# Edits to a nanobody against a colicin D immunity protein domain

The target is a colicin D immunity protein domain-containing protein from unclassified Bradyrhizobium.

Target sequence: MNPIDEIRGLLTKILREPSSRKETVKEFERYYGGIGTIARRSIGGDVLDILDDLVYDLAFYVPDPATRAQDPSYYGDERLVKEVDVALRLLSQAGIVVPLGQR

Starting nanobody, numbered sequentially along the chain: QVQLVESGGGLVQAGGSLRLSCAASGSSISIYSIGWYRQAPGKQRDFLAVITTRGSTLYADSVKGRFTISRDNAKNTAYLQMNSLKVEDTAVYYCAADRGGNDPVIYWGQGTQVTVSS

A model of the two together, with the target as the first chain:
Amino acid sequence: MNPIDEIRGLLTKILREPSSRKETVKEFERYYGGIGTIARRSIGGDVLDILDDLVYDLAFYVPDPATRAQDPSYYGDERLVKEVDVALRLLSQAGIVVPLGQR
Amino acid sequence: QVQLVESGGGLVQAGGSLRLSCAASGSSISIYSIGWYRQAPGKQRDFLAVITTRGSTLYADSVKGRFTISRDNAKNTAYLQMNSLKVEDTAVYYCAADRGGNDPVIYWGQGTQVTVSS
């Protein structure tokens, strides 16, 4: 399984499995954050932009309502699901084949 | 820190197979993503494949379906299985390692020659 397919699997699990959602978000962040320079050079720039934007946005995801109420920039599961769904749709549109000579 | 040594190169007829090894020392391969590249005379170094620490793989289109990257963390070694070899595959083959995160450093092996005859 290639790294992009594994990422799609983790993002899909975030949508479909509410009981493990917080853990799956952490798993995605660890996986993508640790993917490495060789793999990042092999992934298309559009795909990296989509995933980097998602990771930035996930910094504001706070599932606990009491903690979330402390800052209006924090958001919960309803918005998380929307953001992850948008990212999955953008990944589907971006294509995955990137010739190495272009980077 | 990590040092990489490729082996298994040589002369093979078109349509044949070779398995390259990338033996690591100085550090455990388990914390590295491992890549394979090749460089033919007068050409740029070409990416071939990468295997992540979790075992996910990505291939260049030119070798997809013919080459398979793998790792054996217990033996501290990565492999490139090359099938259906073509004369165009003639090159020096390098393995590379990177630790990931925000560390941009890539560690390179010395290379092993693969020559495919018609």

The structures are computed, and so is every verdict on binding, which rests on how a structure prediction model scored the interface; nothing here was measured.

## R54F

The first candidate carried R54F, in CDR2, and was far superior to the starting design by the score, so it became the template. Arg54 had formed a salt bridge with the target's Glu27 and packed against its Tyr31. Phe54 gave up the charge pairing but kept Tyr31 and added contact with Gly34. The nanobody's Ser56 also lost a hydrogen bond to the target's Glu6. An aromatic side chain is well suited to packing against a tyrosine, which may have outweighed the lost polar contacts.

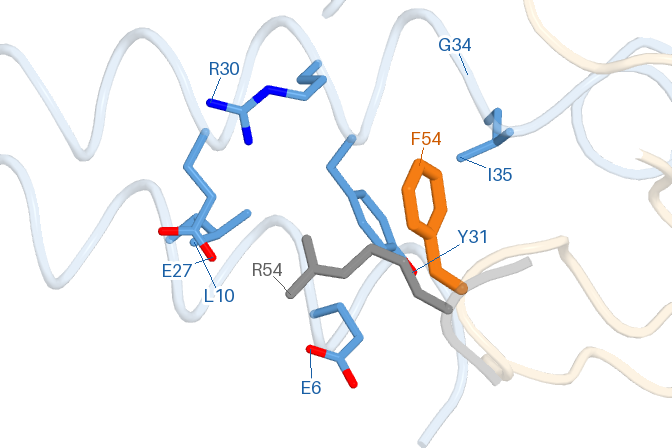
Close-up of R54F near the target's Glu27, Tyr31 and Gly34, with the old side chain gray, the new one orange and the target's residues blue. The close-ups each come from a single predicted structure, whose polar contacts are dashed; the text follows the consensus of the predictions, so the two can differ.

## I106E

With I106E, in CDR3, the next candidate was inferior to the template by the score, and the R54F design stayed in place. Ile106 had packed on the target's Thr37 and Ile38. Glu106 instead formed a salt bridge with the target's Arg41, and the nanobody's Tyr37 gained a hydrogen bond to that same arginine. Against this, Tyr37 and Phe47, both framework residues, lost their packing on Ile38. In this template, the new charge pairing probably did not repay the loss of nonpolar contact.

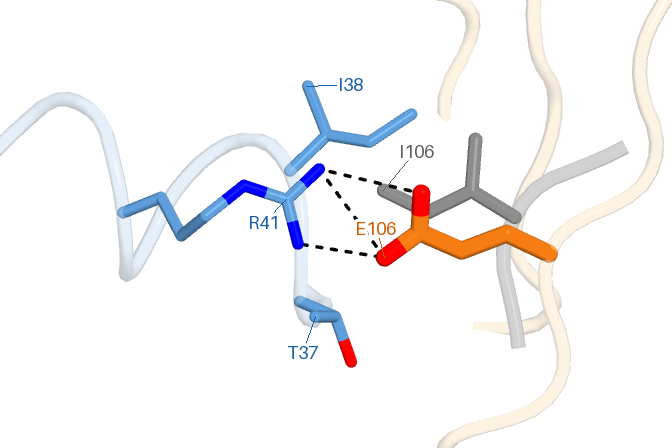
Close-up of I106E beside the target's Thr37, Ile38 and Arg41.

## L58I/D98E/G101Y

Joining one CDR2 edit, L58I, to two in CDR3, D98E and G101Y, gave a candidate far inferior by the score; the template was kept. Leu58 had packed on the target's Pro3. Asp98 had packed on Gly36, Thr37 and Ile38 while its side chain hydrogen-bonded to the backbone of the latter two, and Gly101 had paired backbone to backbone with Gly33. The model could not place the new side chains with confidence. Tyrosine is far bulkier than glycine and may have crowded the loop, but the three edits cannot be separated.

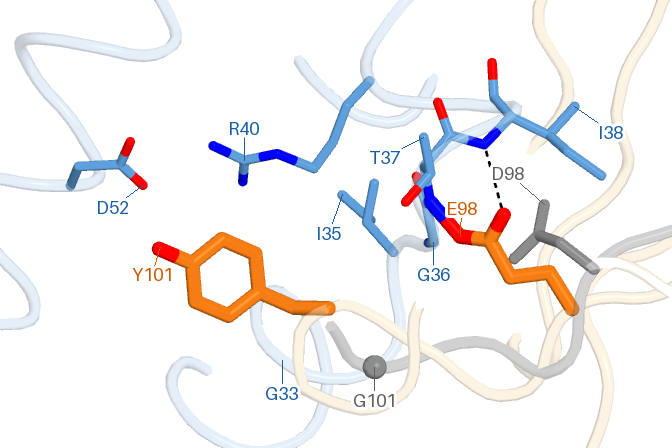
Close-up of D98E and G101Y near the target's Gly33, Gly36, Thr37 and Ile38.

## T57N/I106E

The candidate with T57N, in CDR2, and I106E, in CDR3, was inferior to the template by the score, which left R54F as the design to build on. At position 57 the target contact was unchanged: Asn57 kept the backbone-to-backbone hydrogen bond that Thr57 had made with Met1. Glu106 again exchanged packing on Thr37 and Ile38 for a salt bridge with Arg41, and the nanobody's Tyr37 again hydrogen-bonded to that arginine. The lost nonpolar packing is a plausible cause, though this pair does not show what T57N contributed.

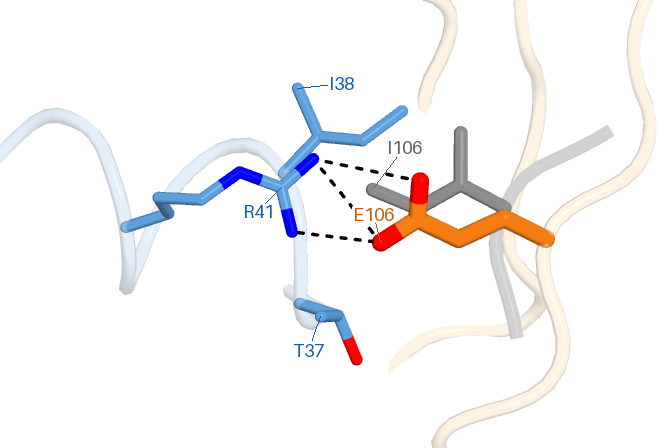
Close-up of I106E, from the candidate that also carried T57N, beside the target's Thr37, Ile38 and Arg41.

## S56I/T57H/A97M

Three edits, S56I and T57H in CDR2 and A97M in CDR3, produced a candidate far inferior by the score, and it was not carried forward. In the template, Ser56 packed on the target's Pro3 and hydrogen-bonded to Tyr31, Thr57 held Met1 through backbone pairing, and Ala97 made only slight contact with Ile38. None of the replacements settled into a reliably predicted position. Isoleucine's side chain cannot hydrogen-bond as serine's does, which may have contributed; the combination hides each edit's share.

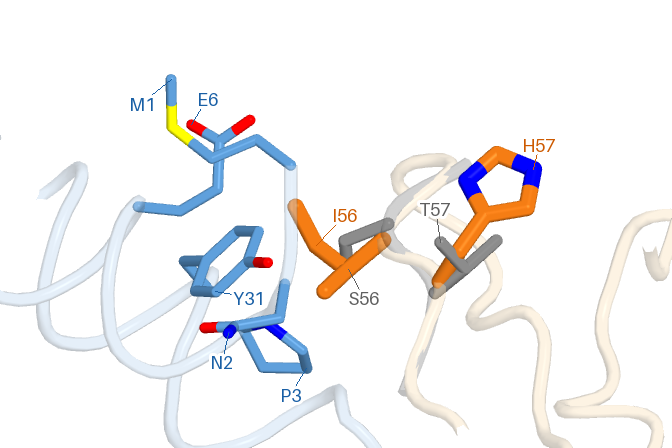
Close-up of S56I and T57H near the target's Met1, Pro3, Glu6 and Tyr31, with the variant laid onto the template's pose.

## V50N/D98E

V50N, in CDR2, combined with D98E, in CDR3, made a candidate far inferior to the template by the score. The R54F design therefore remained the template. Val50 had packed on the target's Ile38 and Ala39, a nonpolar patch where a polar asparagine would be expected to fit less well. Asp98 had packed on Gly36, Thr37 and Ile38 and hydrogen-bonded to the backbone of the last two. The model was unsure of the binding arrangement after the change, and either edit could be responsible.

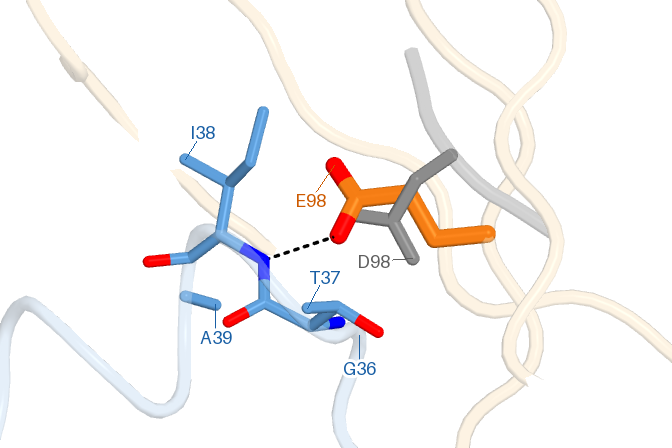
Close-up of D98E near the target's Gly36, Thr37, Ile38 and Ala39.

## T52Y/T57M/L58Y

All three edits here, T52Y, T57M and L58Y, lay in CDR2, and together they were far inferior by the score, leaving the template unchanged. Thr52 had packed on the target's Ile35, Thr57 had paired with Met1 through the backbone, and Leu58 had packed on Pro3. No trustworthy placement emerged for the replacements. Two added tyrosines bring much more bulk to a closely packed stretch, a likely source of trouble, but no single edit can be blamed.

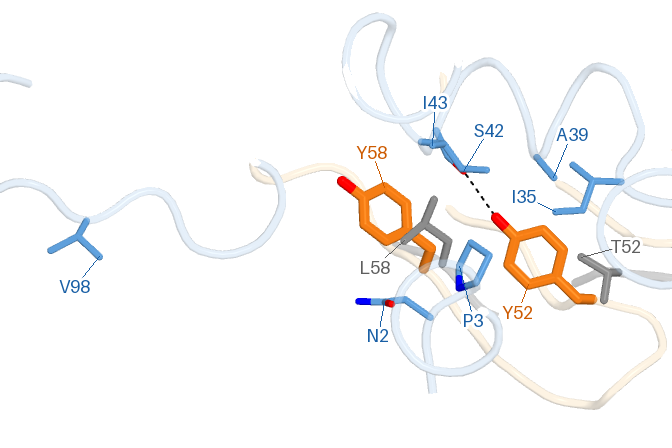
Close-up of T52Y and L58Y near the target's Asn2, Pro3, Ile35 and Ser42.

## F54R/P104E

F54R, which restored the starting residue in CDR2, came with P104E in CDR3, and the candidate was inferior to the template by the score; Phe54 stayed. Arg54 recovered the salt bridge with the target's Glu27 and still packed on Tyr31, but contact with Gly34 was gone. Ser56 regained its hydrogen bond to Glu6. At position 104, proline and glutamate alike only grazed Thr37. Losing the aromatic packing may explain the result, although P104E was not tested separately.

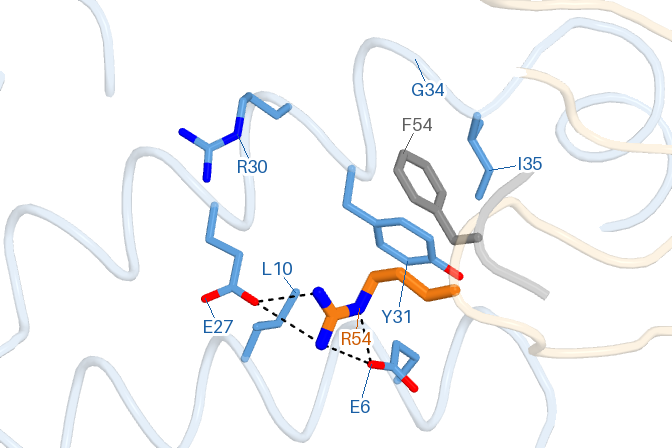
Close-up of F54R near the target's Glu6, Glu27, Tyr31 and Gly34.

## F54R/T57N/I106E

F54R and T57N, in CDR2, joined I106E, in CDR3, and this candidate was superior to the template by the score, so it became the new template. Arg54 now packed on the target's Glu6, Leu10 and Tyr31 and formed a salt bridge with Glu6. Asn57 kept the backbone pairing with Met1. Glu106 formed its salt bridge with Arg41, joined by a hydrogen bond from the nanobody's Tyr37, while Thr52 gained packing on Pro3 and a hydrogen bond to Tyr31. Phe47 lost Ile38, and Ser56 lost its hydrogen bond to Tyr31.

T57N/I106E had been inferior with Phe54 present, so the benefit depended on the combination. Two oppositely charged pairs may together have compensated for the lost nonpolar contact, but the contacts do not settle why.

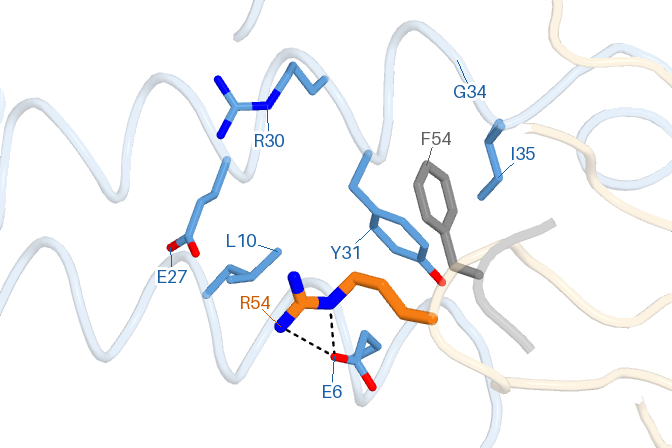
Close-up of F54R, from the candidate that also carried T57N and I106E, near the target's Glu6, Leu10 and Tyr31.

## Y59F/P104A

Y59F, at the end of CDR2, and P104A, in CDR3, gave a candidate that was superior by the score and replaced the template. Neither position had a steady contact with the target, before or after. Elsewhere, the nanobody's Gly100 gained a backbone-to-backbone hydrogen bond with Gly34, while Ser56 lost one to the backbone of Met1. That near-even exchange does not explain the gain. An indirect effect on the nanobody's own loops is possible, and the two edits were never separated.

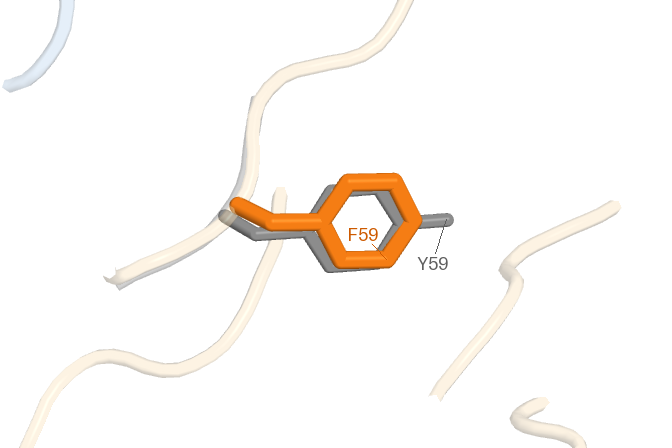
Close-up of Y59F, with no target residue close enough to be drawn.

## V50L/L58G/R99E

With V50L and L58G in CDR2 and R99E in CDR3, the candidate was far inferior by the score, and the Y59F/P104A design held its place as template. Val50 had packed on the target's Ile38 and Ala39, Leu58 on Asn2, Pro3 and Ser42, while Arg99 had made only marginal contact with Gly34 and Gly36. The replacements had no dependable predicted position. Glycine has no side chain with which to replace leucine's packing, a probable contributor, though the other edits may also have mattered.

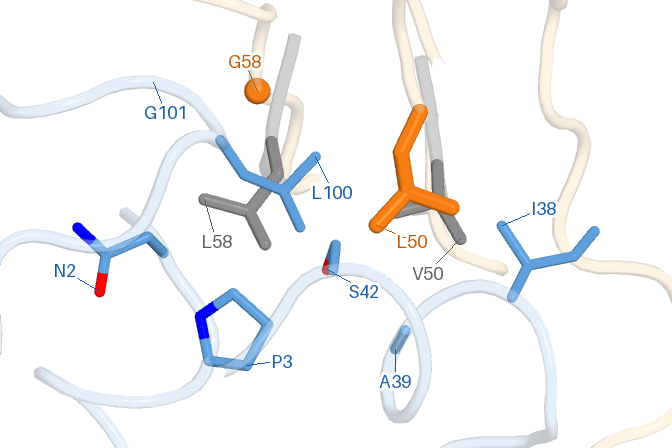
Close-up of V50L and L58G near the target's Asn2, Pro3, Ile38, Ala39 and Ser42.

## L58V

L58V, a single edit in CDR2, left the candidate on a par with the template by the score, and the template was retained. Val58 still packed on the target's Pro3 and Ser42 but no longer reached Asn2. Around it, Phe47 exchanged Ser42 for Ile38, and the backbones of Asn102 and Asp103 gained hydrogen bonds to Thr37 and Arg41. Tyr37 lost its hydrogen bond to Arg41, and Gly100 its pairing with Gly34. Valine is slightly smaller but equally nonpolar, which fits the even result.

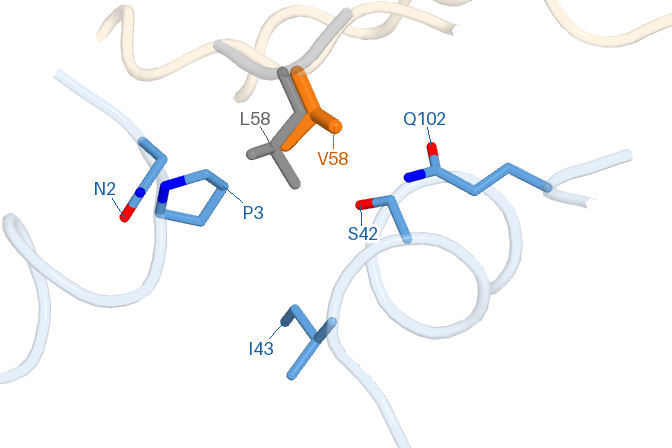
Close-up of L58V near the target's Asn2, Pro3 and Ser42.

## S33N

S33N, in CDR1, made the candidate far inferior to the template by the score, so Ser33 was kept. Ser33 had hydrogen-bonded to the backbone of the target's Ile35; Asn33 did the same and also reached the backbone of Gly34. Other contacts shifted: Phe47 gained Ile38, Ser56 gained a hydrogen bond to Tyr31, and the Asn102 backbone gained one to Thr37. Meanwhile Tyr37 lost Arg41, Thr52 lost its packing on Ile35, and Arg54 lost Leu10. Asparagine's larger size may have disturbed the fit, but these mixed changes do not account for so large a drop.

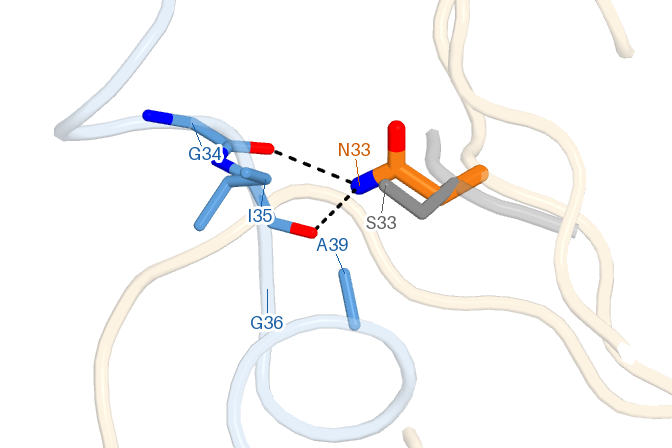
Close-up of S33N near the target's Gly34, Ile35 and Gly36.

## S56D/N57L/G101S

S56D and N57L in CDR2, with G101S in CDR3, formed a candidate far inferior by the score; the template did not change. Ser56 had packed on the target's Asn2 and Pro3 and hydrogen-bonded to Glu6. Asn57 had paired with Met1 through the backbone, and Gly101 had lightly touched Gly33. The model lost confidence in how the edited residues met the target. Placing aspartate near Glu6 sets two negative charges close together, a likely penalty, but this combination alone cannot assign the loss.

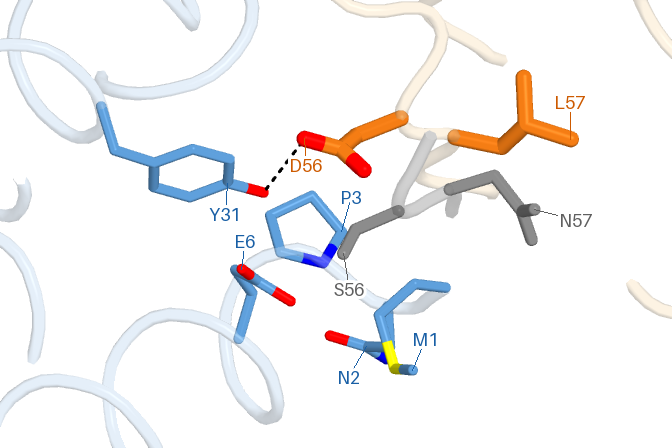
Close-up of S56D and N57L near the target's Met1, Asn2, Pro3 and Glu6.

## S56D

Tested by itself, S56D, in CDR2, gave a candidate far inferior to the template by the score, and Ser56 remained. This edit was therefore enough to cause a large predicted loss without N57L or G101S. The serine's packing on the target's Asn2 and Pro3 and its hydrogen bond to Glu6 had no confidently modelled replacement. Repulsion between Asp56 and Glu6 is the simplest inference.

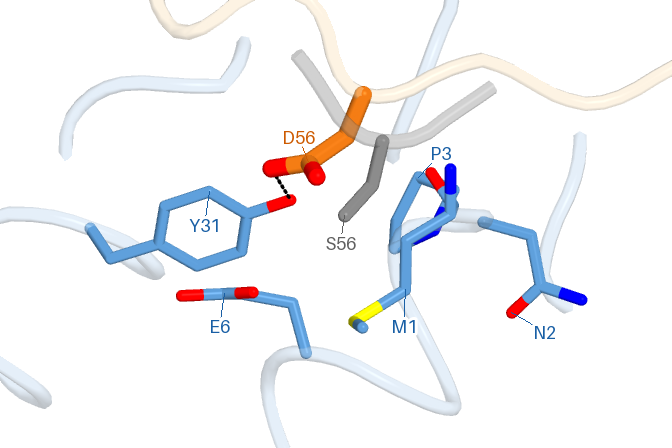
Close-up of S56D near the target's Asn2, Pro3 and Glu6.

## S56L

S56L, at the same CDR2 position, also produced a candidate far inferior by the score, and the template stood. Leucine is nonpolar and larger than serine. It could not supply the hydrogen bond to the target's Glu6, and its bulk may not have suited the space beside Asn2 and Pro3. The predicted position of Leu56 was too uncertain to show which mattered more.

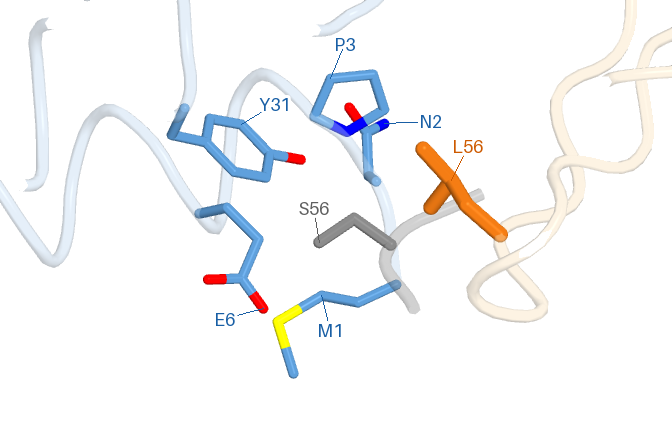
Close-up of S56L near the target's Asn2, Pro3 and Glu6.

## A97F/G100L

A97F and G100L, both in CDR3, yielded a candidate far inferior to the template by the score, so neither was adopted. Ala97 had only brushed the target's Ile38, whereas Gly100 had paired backbone to backbone with Gly34. The new side chains found no well-defined place. Both are much larger than those they replaced, so crowding is a reasonable inference, with the blame undivided between them.

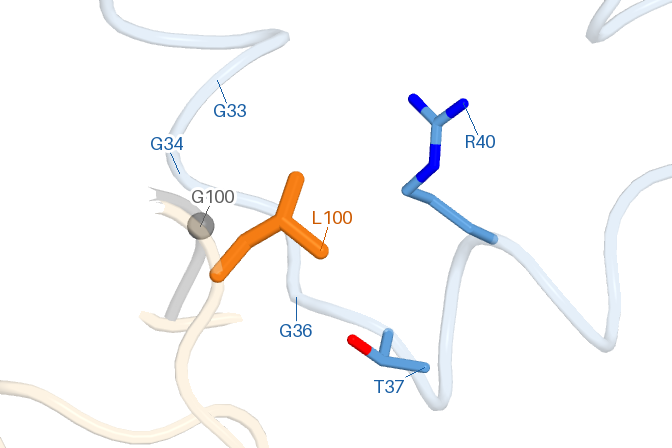
Close-up of G100L near the target's Gly33, Gly34, Gly36 and Thr37.

## S33R

The CDR1 edit S33R left its candidate far inferior by the score, and the template kept Ser33. That serine's side chain had hydrogen-bonded to the backbone of the target's Ile35. Arginine is much longer and carries a positive charge, and the model offered no dependable arrangement for it. Its size probably worked against a site occupied by a small residue.

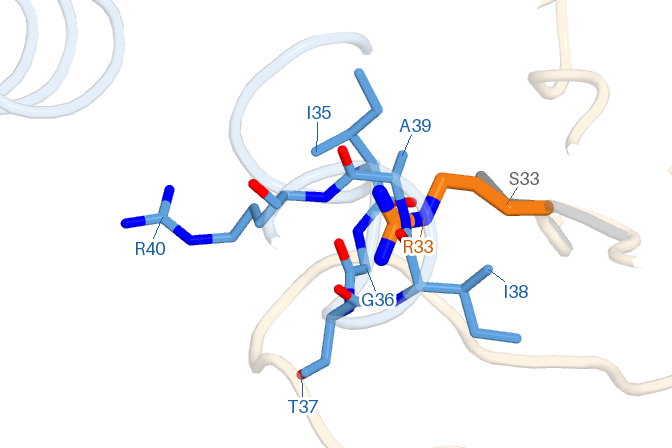
Close-up of S33R near the target's Ile35, Gly36, Thr37 and Ile38, with the variant laid onto the template's pose.

## S33G/S56N/G101H

S33G in CDR1, S56N in CDR2 and G101H in CDR3 were combined in a candidate far inferior to the template by the score, and the template was unchanged. Ser33 had hydrogen-bonded to the backbone of the target's Ile35, Ser56 had packed on Asn2 and Pro3 and hydrogen-bonded to Glu6, and Gly101 had made slight contact with Gly33. None of the new residues was confidently placed. Glycine lacks the side chain that had bonded to Ile35, one likely contributor among three.

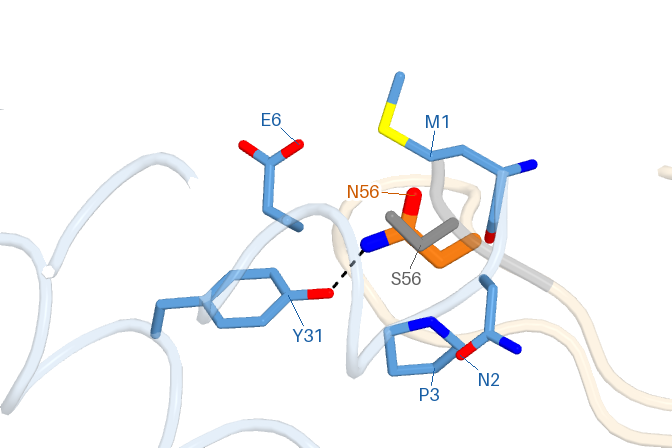
Close-up of S56N near the target's Asn2, Pro3, Glu6 and Tyr31.

## The best design

The overall best by the score was the Y59F/P104A candidate, far superior to the starting nanobody. It differs from the start by T57N, Y59F, P104A and I106E; position 54 is again the original arginine.

Final nanobody sequence: QVQLVESGGGLVQAGGSLRLSCAASGSSISIYSIGWYRQAPGKQRDFLAVITTRGSNLFADSVKGRFTISRDNAKNTAYLQMNSLKVEDTAVYYCAADRGGNDAVEYWGQGTQVTVSS

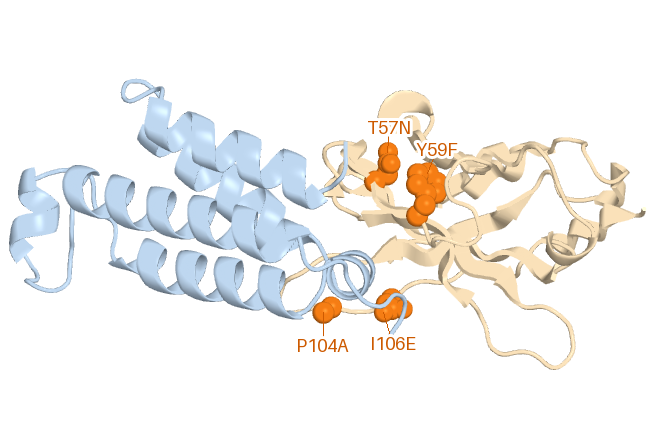
The whole final complex, with the target pale blue, the nanobody pale orange and the side chains that differ from the start shown as orange spheres.

## What this target wants from a binder

The predictions favor small, polar serines at positions 33 and 56. Ser33 holds the backbone of the target's Ile35, and Ser56 sits by Asn2, Pro3 and Glu6. Asparagine or arginine at 33, and aspartate or leucine at 56, were each enough for a large predicted loss.

They also favor nonpolar side chains at 50, against Ile38 and Ala39, and at 58, against Pro3 and Ser42. Leucine and valine scored alike at 58. Asp98 appears valuable for its bonds to the backbone of Thr37 and Ile38; even glutamate there accompanied large losses, though never alone. Bulk at 97, 100 and 101 is best avoided, with the same reservation, since those edits always came in groups.

Charge can help where it meets its opposite: Arg54 with Glu6 and Glu27, Glu106 with Arg41. Yet these choices depended on their surroundings. Phe54 was far superior to arginine in the starting design, and Glu106 was inferior while Phe54 was present. The predictions therefore favor judging positions 54 and 106 together. Asn57 keeps the backbone pairing with Met1, as threonine did, and its own effect is unresolved. So are the separate effects of Phe59 and Ala104, which lie away from steady target contact.